User: The target is 3-hydroxyacyl-ACP dehydratase from Mucilaginibacter.

Target sequence: MPVNNNDLFHVLRIDKLDGMIVAKLGIDRDSEILKGHFPGHPVVPGACMLQVVKDVLEDSLGTTLRLKKADHLKFMSLVDPTERETVQLEIVYRDAGQEETFVTAKVSADENICFKLQCTFVKI

Starting antibody Fv, with HC and LC each numbered sequentially: VH: EVQLVESGGGLVQPGGSLRLSCAASGFTSSSLNFHWVRQAPGKGLEWVASIRHYFLLISYADSVKGRFTISADTSKNTAYLQMNSLRAEDTAVYYCAREKDYIIAYWGQGTLVTVSS VL: DIQMTQSPSSLSASVGDRVTITCRASQSIYMSVAWYQQKPGKAPKLLIYSANYLYSGVPSRFSGSRSGTDFTLTISSLQPEDFATYYCQQQYITPLTFGQGTKVEIK

In silico complex, binder last:
Amino acid sequence: MPVNNNDLFHVLRIDKLDGMIVAKLGIDRDSEILKGHFPGHPVVPGACMLQVVKDVLEDSLGTTLRLKKADHLKFMSLVDPTERETVQLEIVYRDAGQEETFVTAKVSADENICFKLQCTFVKI
Amino acid sequence: EVQLVESGGGLVQPGGSLRLSCAASGFTSSSLNFHWVRQAPGKGLEWVASIRHYFLLISYADSVKGRFTISADTSKNTAYLQMNSLRAEDTAVYYCAREKDYIIAYWGQGTLVTVSS
Amino acid sequence: DIQMTQSPSSLSASVGDRVTITCRASQSIYMSVAWYQQKPGKAPKLLIYSANYLYSGVPSRFSGSRSGTDFTLTISSLQPEDFATYYCQQQYITPLTFGQGTKVEIK
């Protein structure tokens, strides 16, 4: 059974500017991902952070992407999903030619950066 | 206490200009996320424009794009709506609203703009 | 643009009645709906945000729910101060479009 972060996050607001996406994400604390993966110590899995960047970017661009290369991927702090918690997702992207998109993204909670990503996606 | 006060409404002829202000007070105030919403007489609410000042993200309704400009001044905790090339269909009460953490809960009393010959 | 189709456009009800107002979004907007109450000559007042969260200070007789792209505002027992016009607003992506409104009138 695939586990992915679309069952964990929902988009509360999305704003787009050329080359930039800013989204406010709510965390579904009743998600089966949290119940089965870390009982007693609910934390947002790191794979869910990468997946939500990909999903939001795919939806915003109207295309399907595959991760080609992750130059930097850092988990700066854990996201505790207790109480209604939101995070902010910022994506900066540019066409890099040859069906490639260069991406810099971060996820933050209350102005504290939780996750940073620098990577290249390939359009399928 | 948090308060939003709109000003700058009035009577103006078609093709004219007005500048609306929305002064915010009672906020601790680093966030300048404002919305303008209008309501024509006897009609429903219509979103007009939004600004997220920190990100310089600005959006407009198609009906006002190219004619209206939203802005904010951090030193005065004030949002503005510059309205140019006004038309009769722009006649409405204009409300400002302030967003805190994606929740749009604070609204001013509205200011009436009448566009008539 | 995302259209919000609100129904009914008006309804008549008595104090104590259960009132239900619906909005349908023209596409998926997840939970990104707010509900507002407006009385004549007044600014809108936020009731519900994120489809089903009650804003601070709003009476517990108000509630919101979602089923897919259908959103519902419910007043469990209508009070005299609840006669007003109600609007849904999608807050997912600009333009942040409103429903047409529902006027709740005394029967």

Model: These binders have never been made or assayed, so all structures and binding effects here are predictions.

User: What does LC serine 32 to isoleucine do?

Model: Predicted affinity is far lower. In CDR-L1, Ser32 hydrogen-bonds to the backbone of target Val11 and Leu12. Isoleucine is bulkier and lacks the hydroxyl, which may explain why no reliable pose emerges.

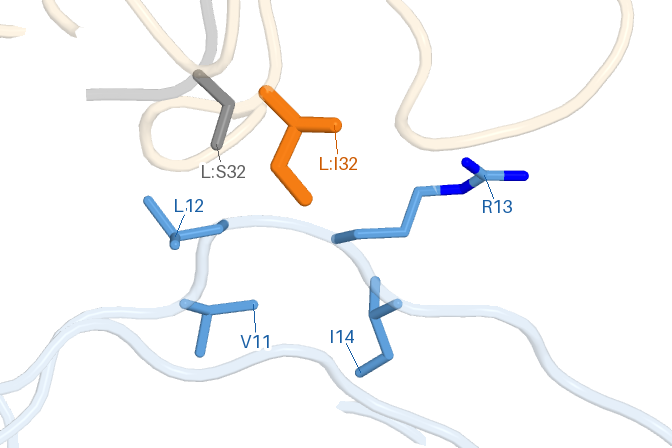
LC serine 32 to isoleucine beside target Val11, Leu12, Arg13 and Ile14, with the old side chain gray, the new orange and the target blue. In every panel, a dashed line is a polar contact in that particular model; the text counts only contacts that most of the models share.

User: And HC tyrosine 102 to aspartate?

Model: The predicted effect is strongly negative. This CDR-H3 tyrosine rests against target Leu12, Lys24 and Thr86, while a backbone hydrogen bond links it to Arg13. With aspartate the placement becomes uncertain, probably because a short, charged group cannot replace the ring.

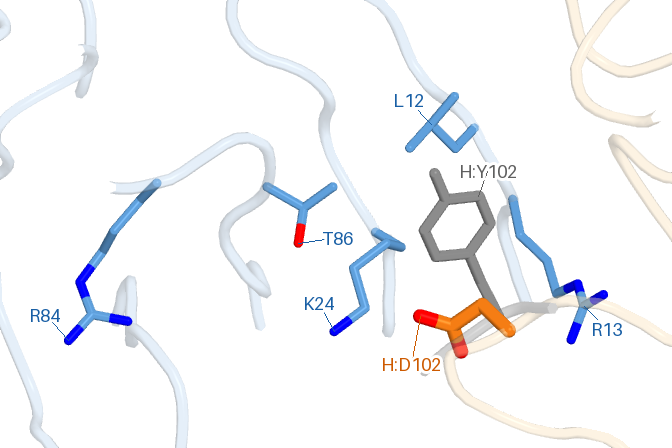
HC tyrosine 102 to aspartate, with target Leu12, Arg13, Lys24 and Thr86.

User: What about LC leucine 96 to valine?

Model: This variant is predicted to bind more weakly. Leu96 in CDR-L3 leans on target Arg13, which the shorter valine apparently cannot reach. HC Arg52 gains contact with that arginine, while HC Phe55 leaves target Met20, Val22 and Gln88.

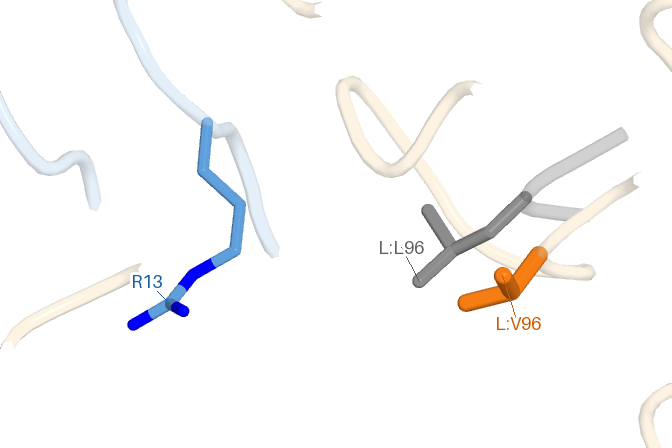
LC leucine 96 to valine, with target Arg13.

User: How does HC tyrosine 102 to threonine fare?

Model: Predicted affinity is much lower, and the complex cannot be modelled reliably. Threonine keeps a hydroxyl but likely covers too little of target Leu12, Lys24 and Thr86.

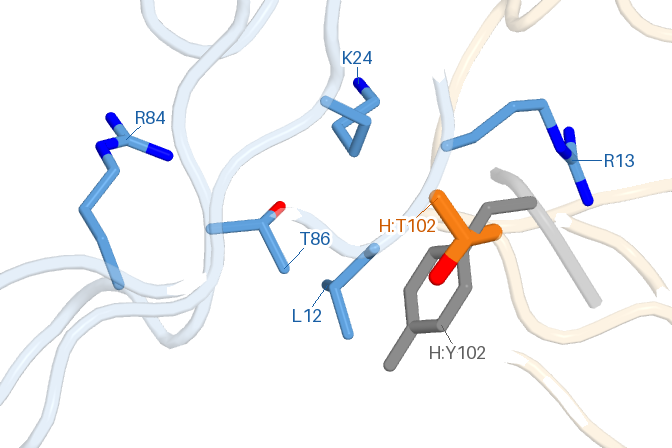
HC tyrosine 102 to threonine, with target Leu12, Arg13, Lys24 and Thr86.

User: What happens with LC threonine 94 to serine?

Model: Predicted affinity is higher, so this variant becomes the template. Thr94 in CDR-L3 grazes target Ile14 and Asp15, serine grazes only Asp15, and LC Leu96 loses contact with target Arg13. These contacts do not explain the gain.

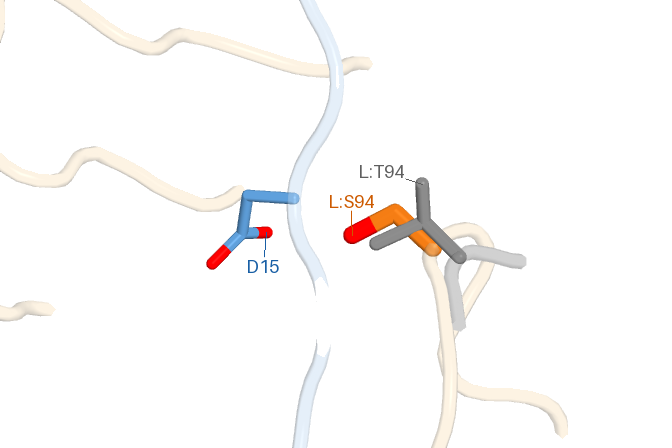
LC threonine 94 to serine, with target Asp15.

User: And HC phenylalanine 55 to histidine?

Model: The predicted effect is positive, and the edit joins Ser94 in the template. Phe55 in CDR-H2 lies across target Met20, Val22, Gln88 and Glu90, whereas histidine makes no lasting contact. Nearby HC His53 gains a hydrogen bond to target Gln88, so the benefit may come indirectly through the loop.

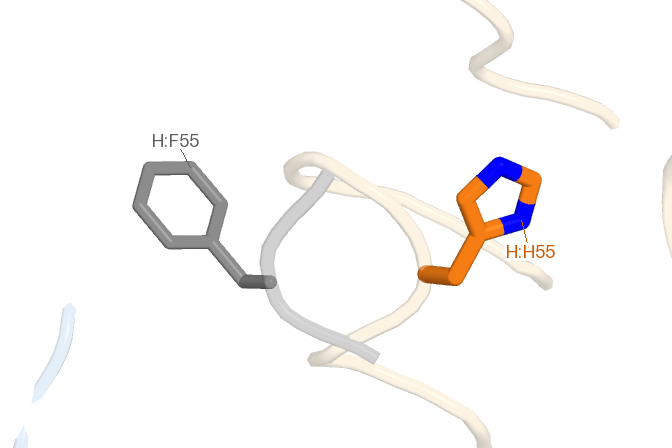
HC phenylalanine 55 to histidine, with the old binder overlaid on the new pose and no target residue close enough to draw.

User: What about HC glutamate 99 to tryptophan?

Model: The variant is predicted to bind far more weakly than the template. Glu99 in CDR-H3 forms a salt bridge with target Arg13. A large, neutral ring cannot supply that pairing, a likely reason no dependable pose appears.

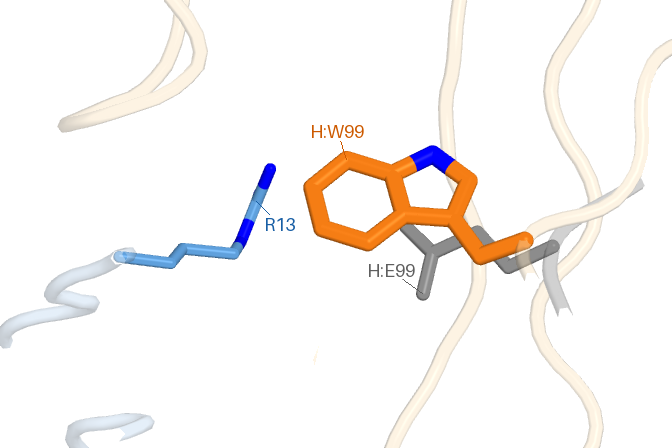
HC glutamate 99 to tryptophan, with target Arg13.

User: How does LC tyrosine 92 to tryptophan compare?

Model: Predicted affinity is much lower. Both residues at this CDR-L3 position sit against target Val11 and Ile14 and share a backbone-to-backbone hydrogen bond with Ile14, so the contacts leave the drop unexplained.

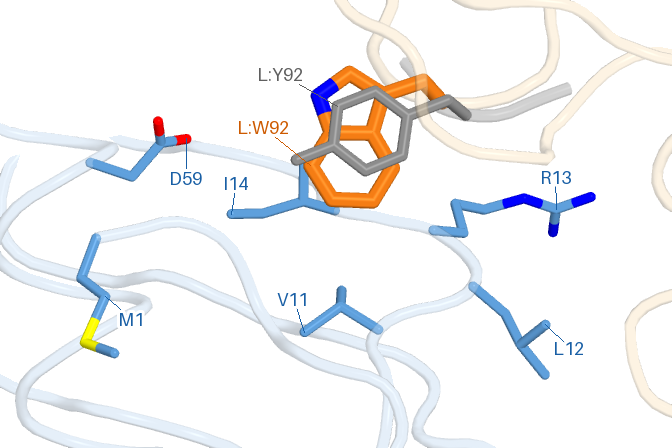
LC tyrosine 92 to tryptophan, with target residues including Val11 and Ile14.

User: And LC isoleucine 93 to tryptophan?

Model: That has a large negative predicted effect. Ile93 touches target Ile14 and Lys16, but tryptophan keeps only Lys16, and HC Asp101 loses a hydrogen bond to target Thr86. The ring may be too bulky to nestle against Ile14.

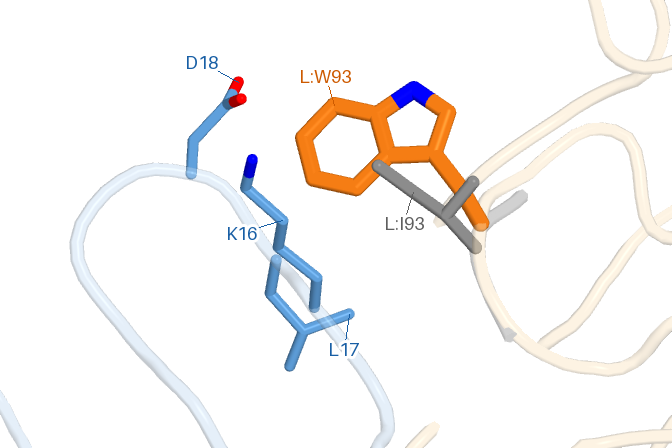
LC isoleucine 93 to tryptophan near target Lys16, Leu17 and Asp18, with the old binder overlaid on the new pose.

User: What does LC serine 32 to glycine do?

Model: Predicted affinity is lower. Glycine merely brushes target Leu12, giving up serine's hydrogen bonds to the target backbone, and HC His55 replaces His53 as the partner of target Gln88. Alongside isoleucine, this suggests the site favors a hydroxyl and tolerates an empty space better than bulk.

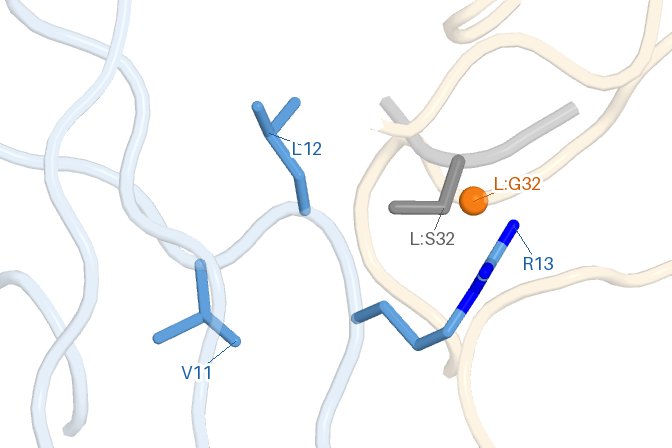
LC serine 32 to glycine, with target Val11, Leu12 and Arg13.

User: What about HC glutamate 99 to aspartate?

Model: The predicted effect is strongly negative, with no trustworthy pose. Aspartate keeps the charge but is one methylene shorter, so the salt bridge to target Arg13 seems to need glutamate's reach too.

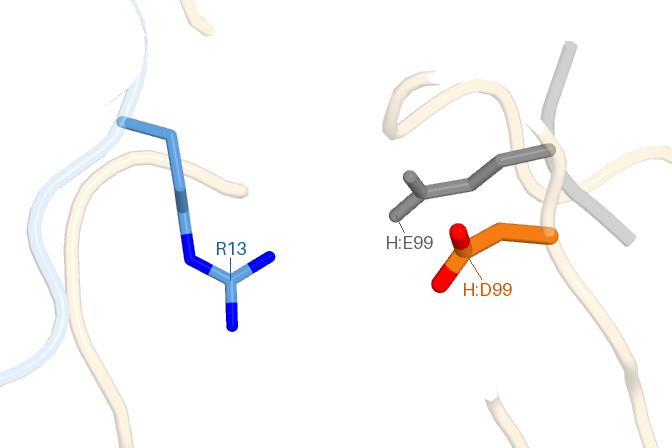
HC glutamate 99 to aspartate, with target Arg13.

User: And LC glutamine 91 to arginine?

Model: This variant is predicted to bind much more weakly. Gln91 in CDR-L3 has a backbone hydrogen bond with target Arg13; arginine instead meets target Leu17 in a shifted pose. HC His53, Leu57 and Asp101 lose their respective contacts with target Gln88, Asp15 and Lys24. Repulsion from Arg13 could drive the shift.

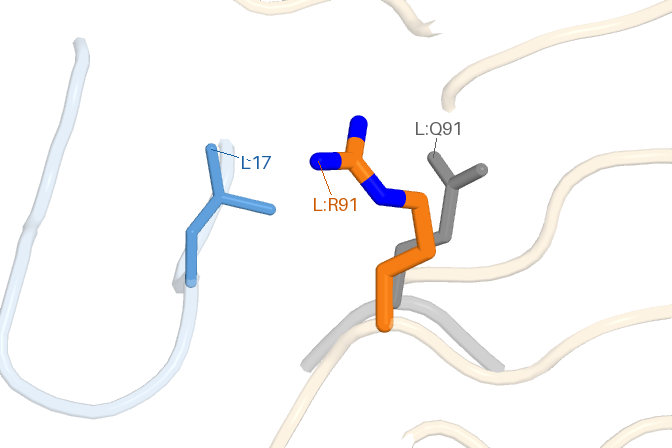
LC glutamine 91 to arginine near target Leu17, with the old binder overlaid on the new pose.

User: How does HC isoleucine 104 to arginine fare?

Model: Predicted affinity is far lower. Ile104 in CDR-H3 only skims target Arg13, yet with arginine the antibody docks differently and the new side chain finds no stable partner. Extra size, perhaps compounded by like charge, may disturb the space around Arg13.

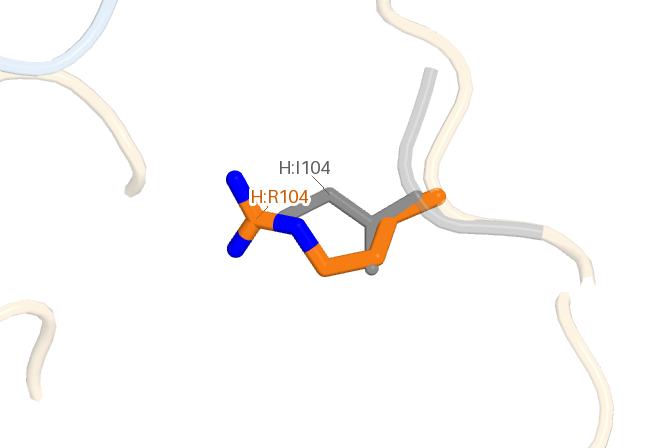
HC isoleucine 104 to arginine, with the old binder overlaid on the new pose and no target residue close enough to draw.

User: And HC isoleucine 104 to phenylalanine?

Model: The predicted effect is strongly negative, and the pose is unresolved. Phenylalanine is uncharged, so crowding near target Arg13 is the simpler inference for both replacements.

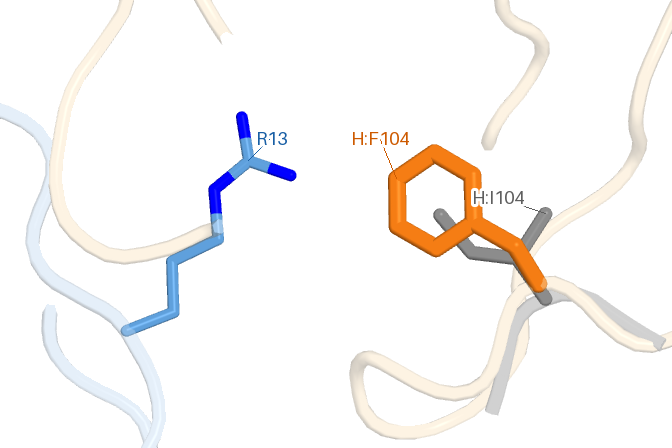
HC isoleucine 104 to phenylalanine, with target Arg13.

User: What happens with HC tyrosine 102 to histidine?

Model: It is predicted to bind more weakly. Histidine retains target Leu12 but loses Lys24, Thr86 and the backbone bond to Arg13, while LC Ile93 parts from target Lys16. A smaller ring seems to do only part of tyrosine's job.

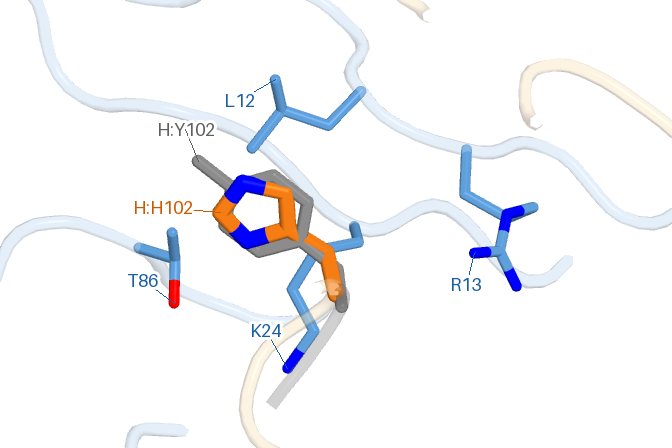
HC tyrosine 102 to histidine, with target Leu12, Arg13, Lys24 and Thr86.

User: What about HC tyrosine 102 to threonine on the current template?

Model: Predicted affinity is again much lower. A pose does form, but threonine reaches only target Lys24, and HC Asp101 loses its hydrogen bond to target Thr86. Histidine's milder penalty suggests that a ring against target Leu12 matters.

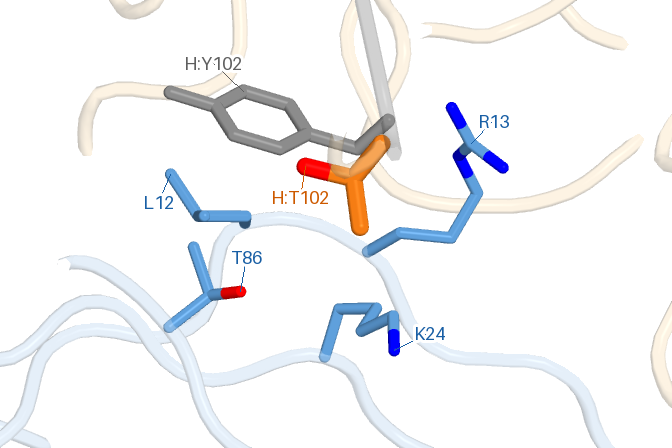
HC tyrosine 102 to threonine, with target Leu12, Arg13, Lys24 and Thr86.

User: And LC methionine 31 to isoleucine?

Model: The variant is predicted to bind more tightly and becomes the template. Met31 in CDR-L1 has no persistent target contact, whereas isoleucine settles against target Leu12. LC Tyr30 also gains target His10, although LC Ile93 loses target Lys16. The branched, less flexible side chain plausibly makes a better hydrophobic partner for Leu12.

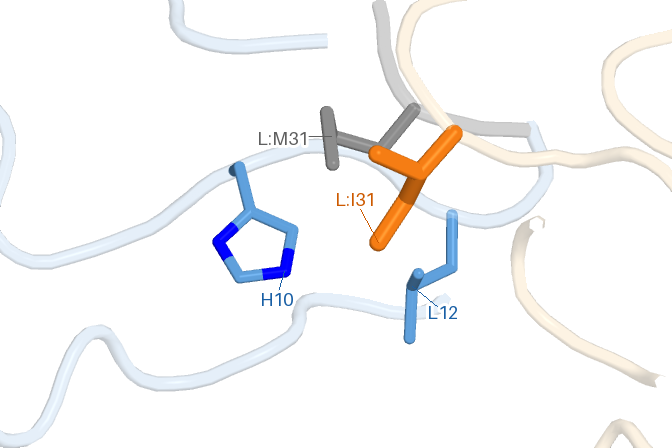
LC methionine 31 to isoleucine, with target His10 and Leu12.

User: Which design is best overall, and what does this target want?

Model: The best combines LC threonine 94 to serine, HC phenylalanine 55 to histidine and LC methionine 31 to isoleucine. Its predicted affinity is far higher than the starting design's, and its interface is modelled with confidence.

Final sequence: VH: EVQLVESGGGLVQPGGSLRLSCAASGFTSSSLNFHWVRQAPGKGLEWVASIRHYHLLISYADSVKGRFTISADTSKNTAYLQMNSLRAEDTAVYYCAREKDYIIAYWGQGTLVTVSS VL: DIQMTQSPSSLSASVGDRVTITCRASQSIYISVAWYQQKPGKAPKLLIYSANYLYSGVPSRFSGSRSGTDFTLTISSLQPEDFATYYCQQQYISPLTFGQGTKVEIK

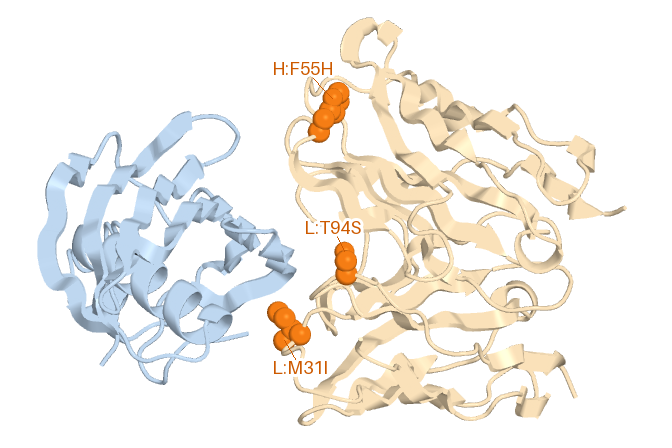
The final complex, with the target pale blue, the binder pale orange and side chains that differ from the start as orange spheres.

The predictions favor a close fit along the target strand around Val11 to Asp15. Target Arg13 is central, taking a salt bridge from HC Glu99, backbone hydrogen bonds with HC Tyr102 and LC Gln91, and contact from LC Leu96, which the final model regains. Target Leu12 suits a large ring at HC 102, a branched hydrophobe at LC 31 and a small hydroxyl at LC 32 for its backbone. LC Tyr92 and Ile93 cover target Ile14.

Around this core, HC Arg52 and Asp101 pair with target Asp15 and Lys24, and HC His53 hydrogen-bonds to target Gln88 and Glu90, though these positions are not varied. Histidine at HC 55 and serine at LC 94 are favored despite little direct contact.

The predictions argue against shortening HC Glu99, HC Tyr102 or LC Leu96, removing the hydroxyl at LC 32, placing arginine near target Arg13, and adding bulk at LC 32, 92 or 93 or at HC 99 or 104.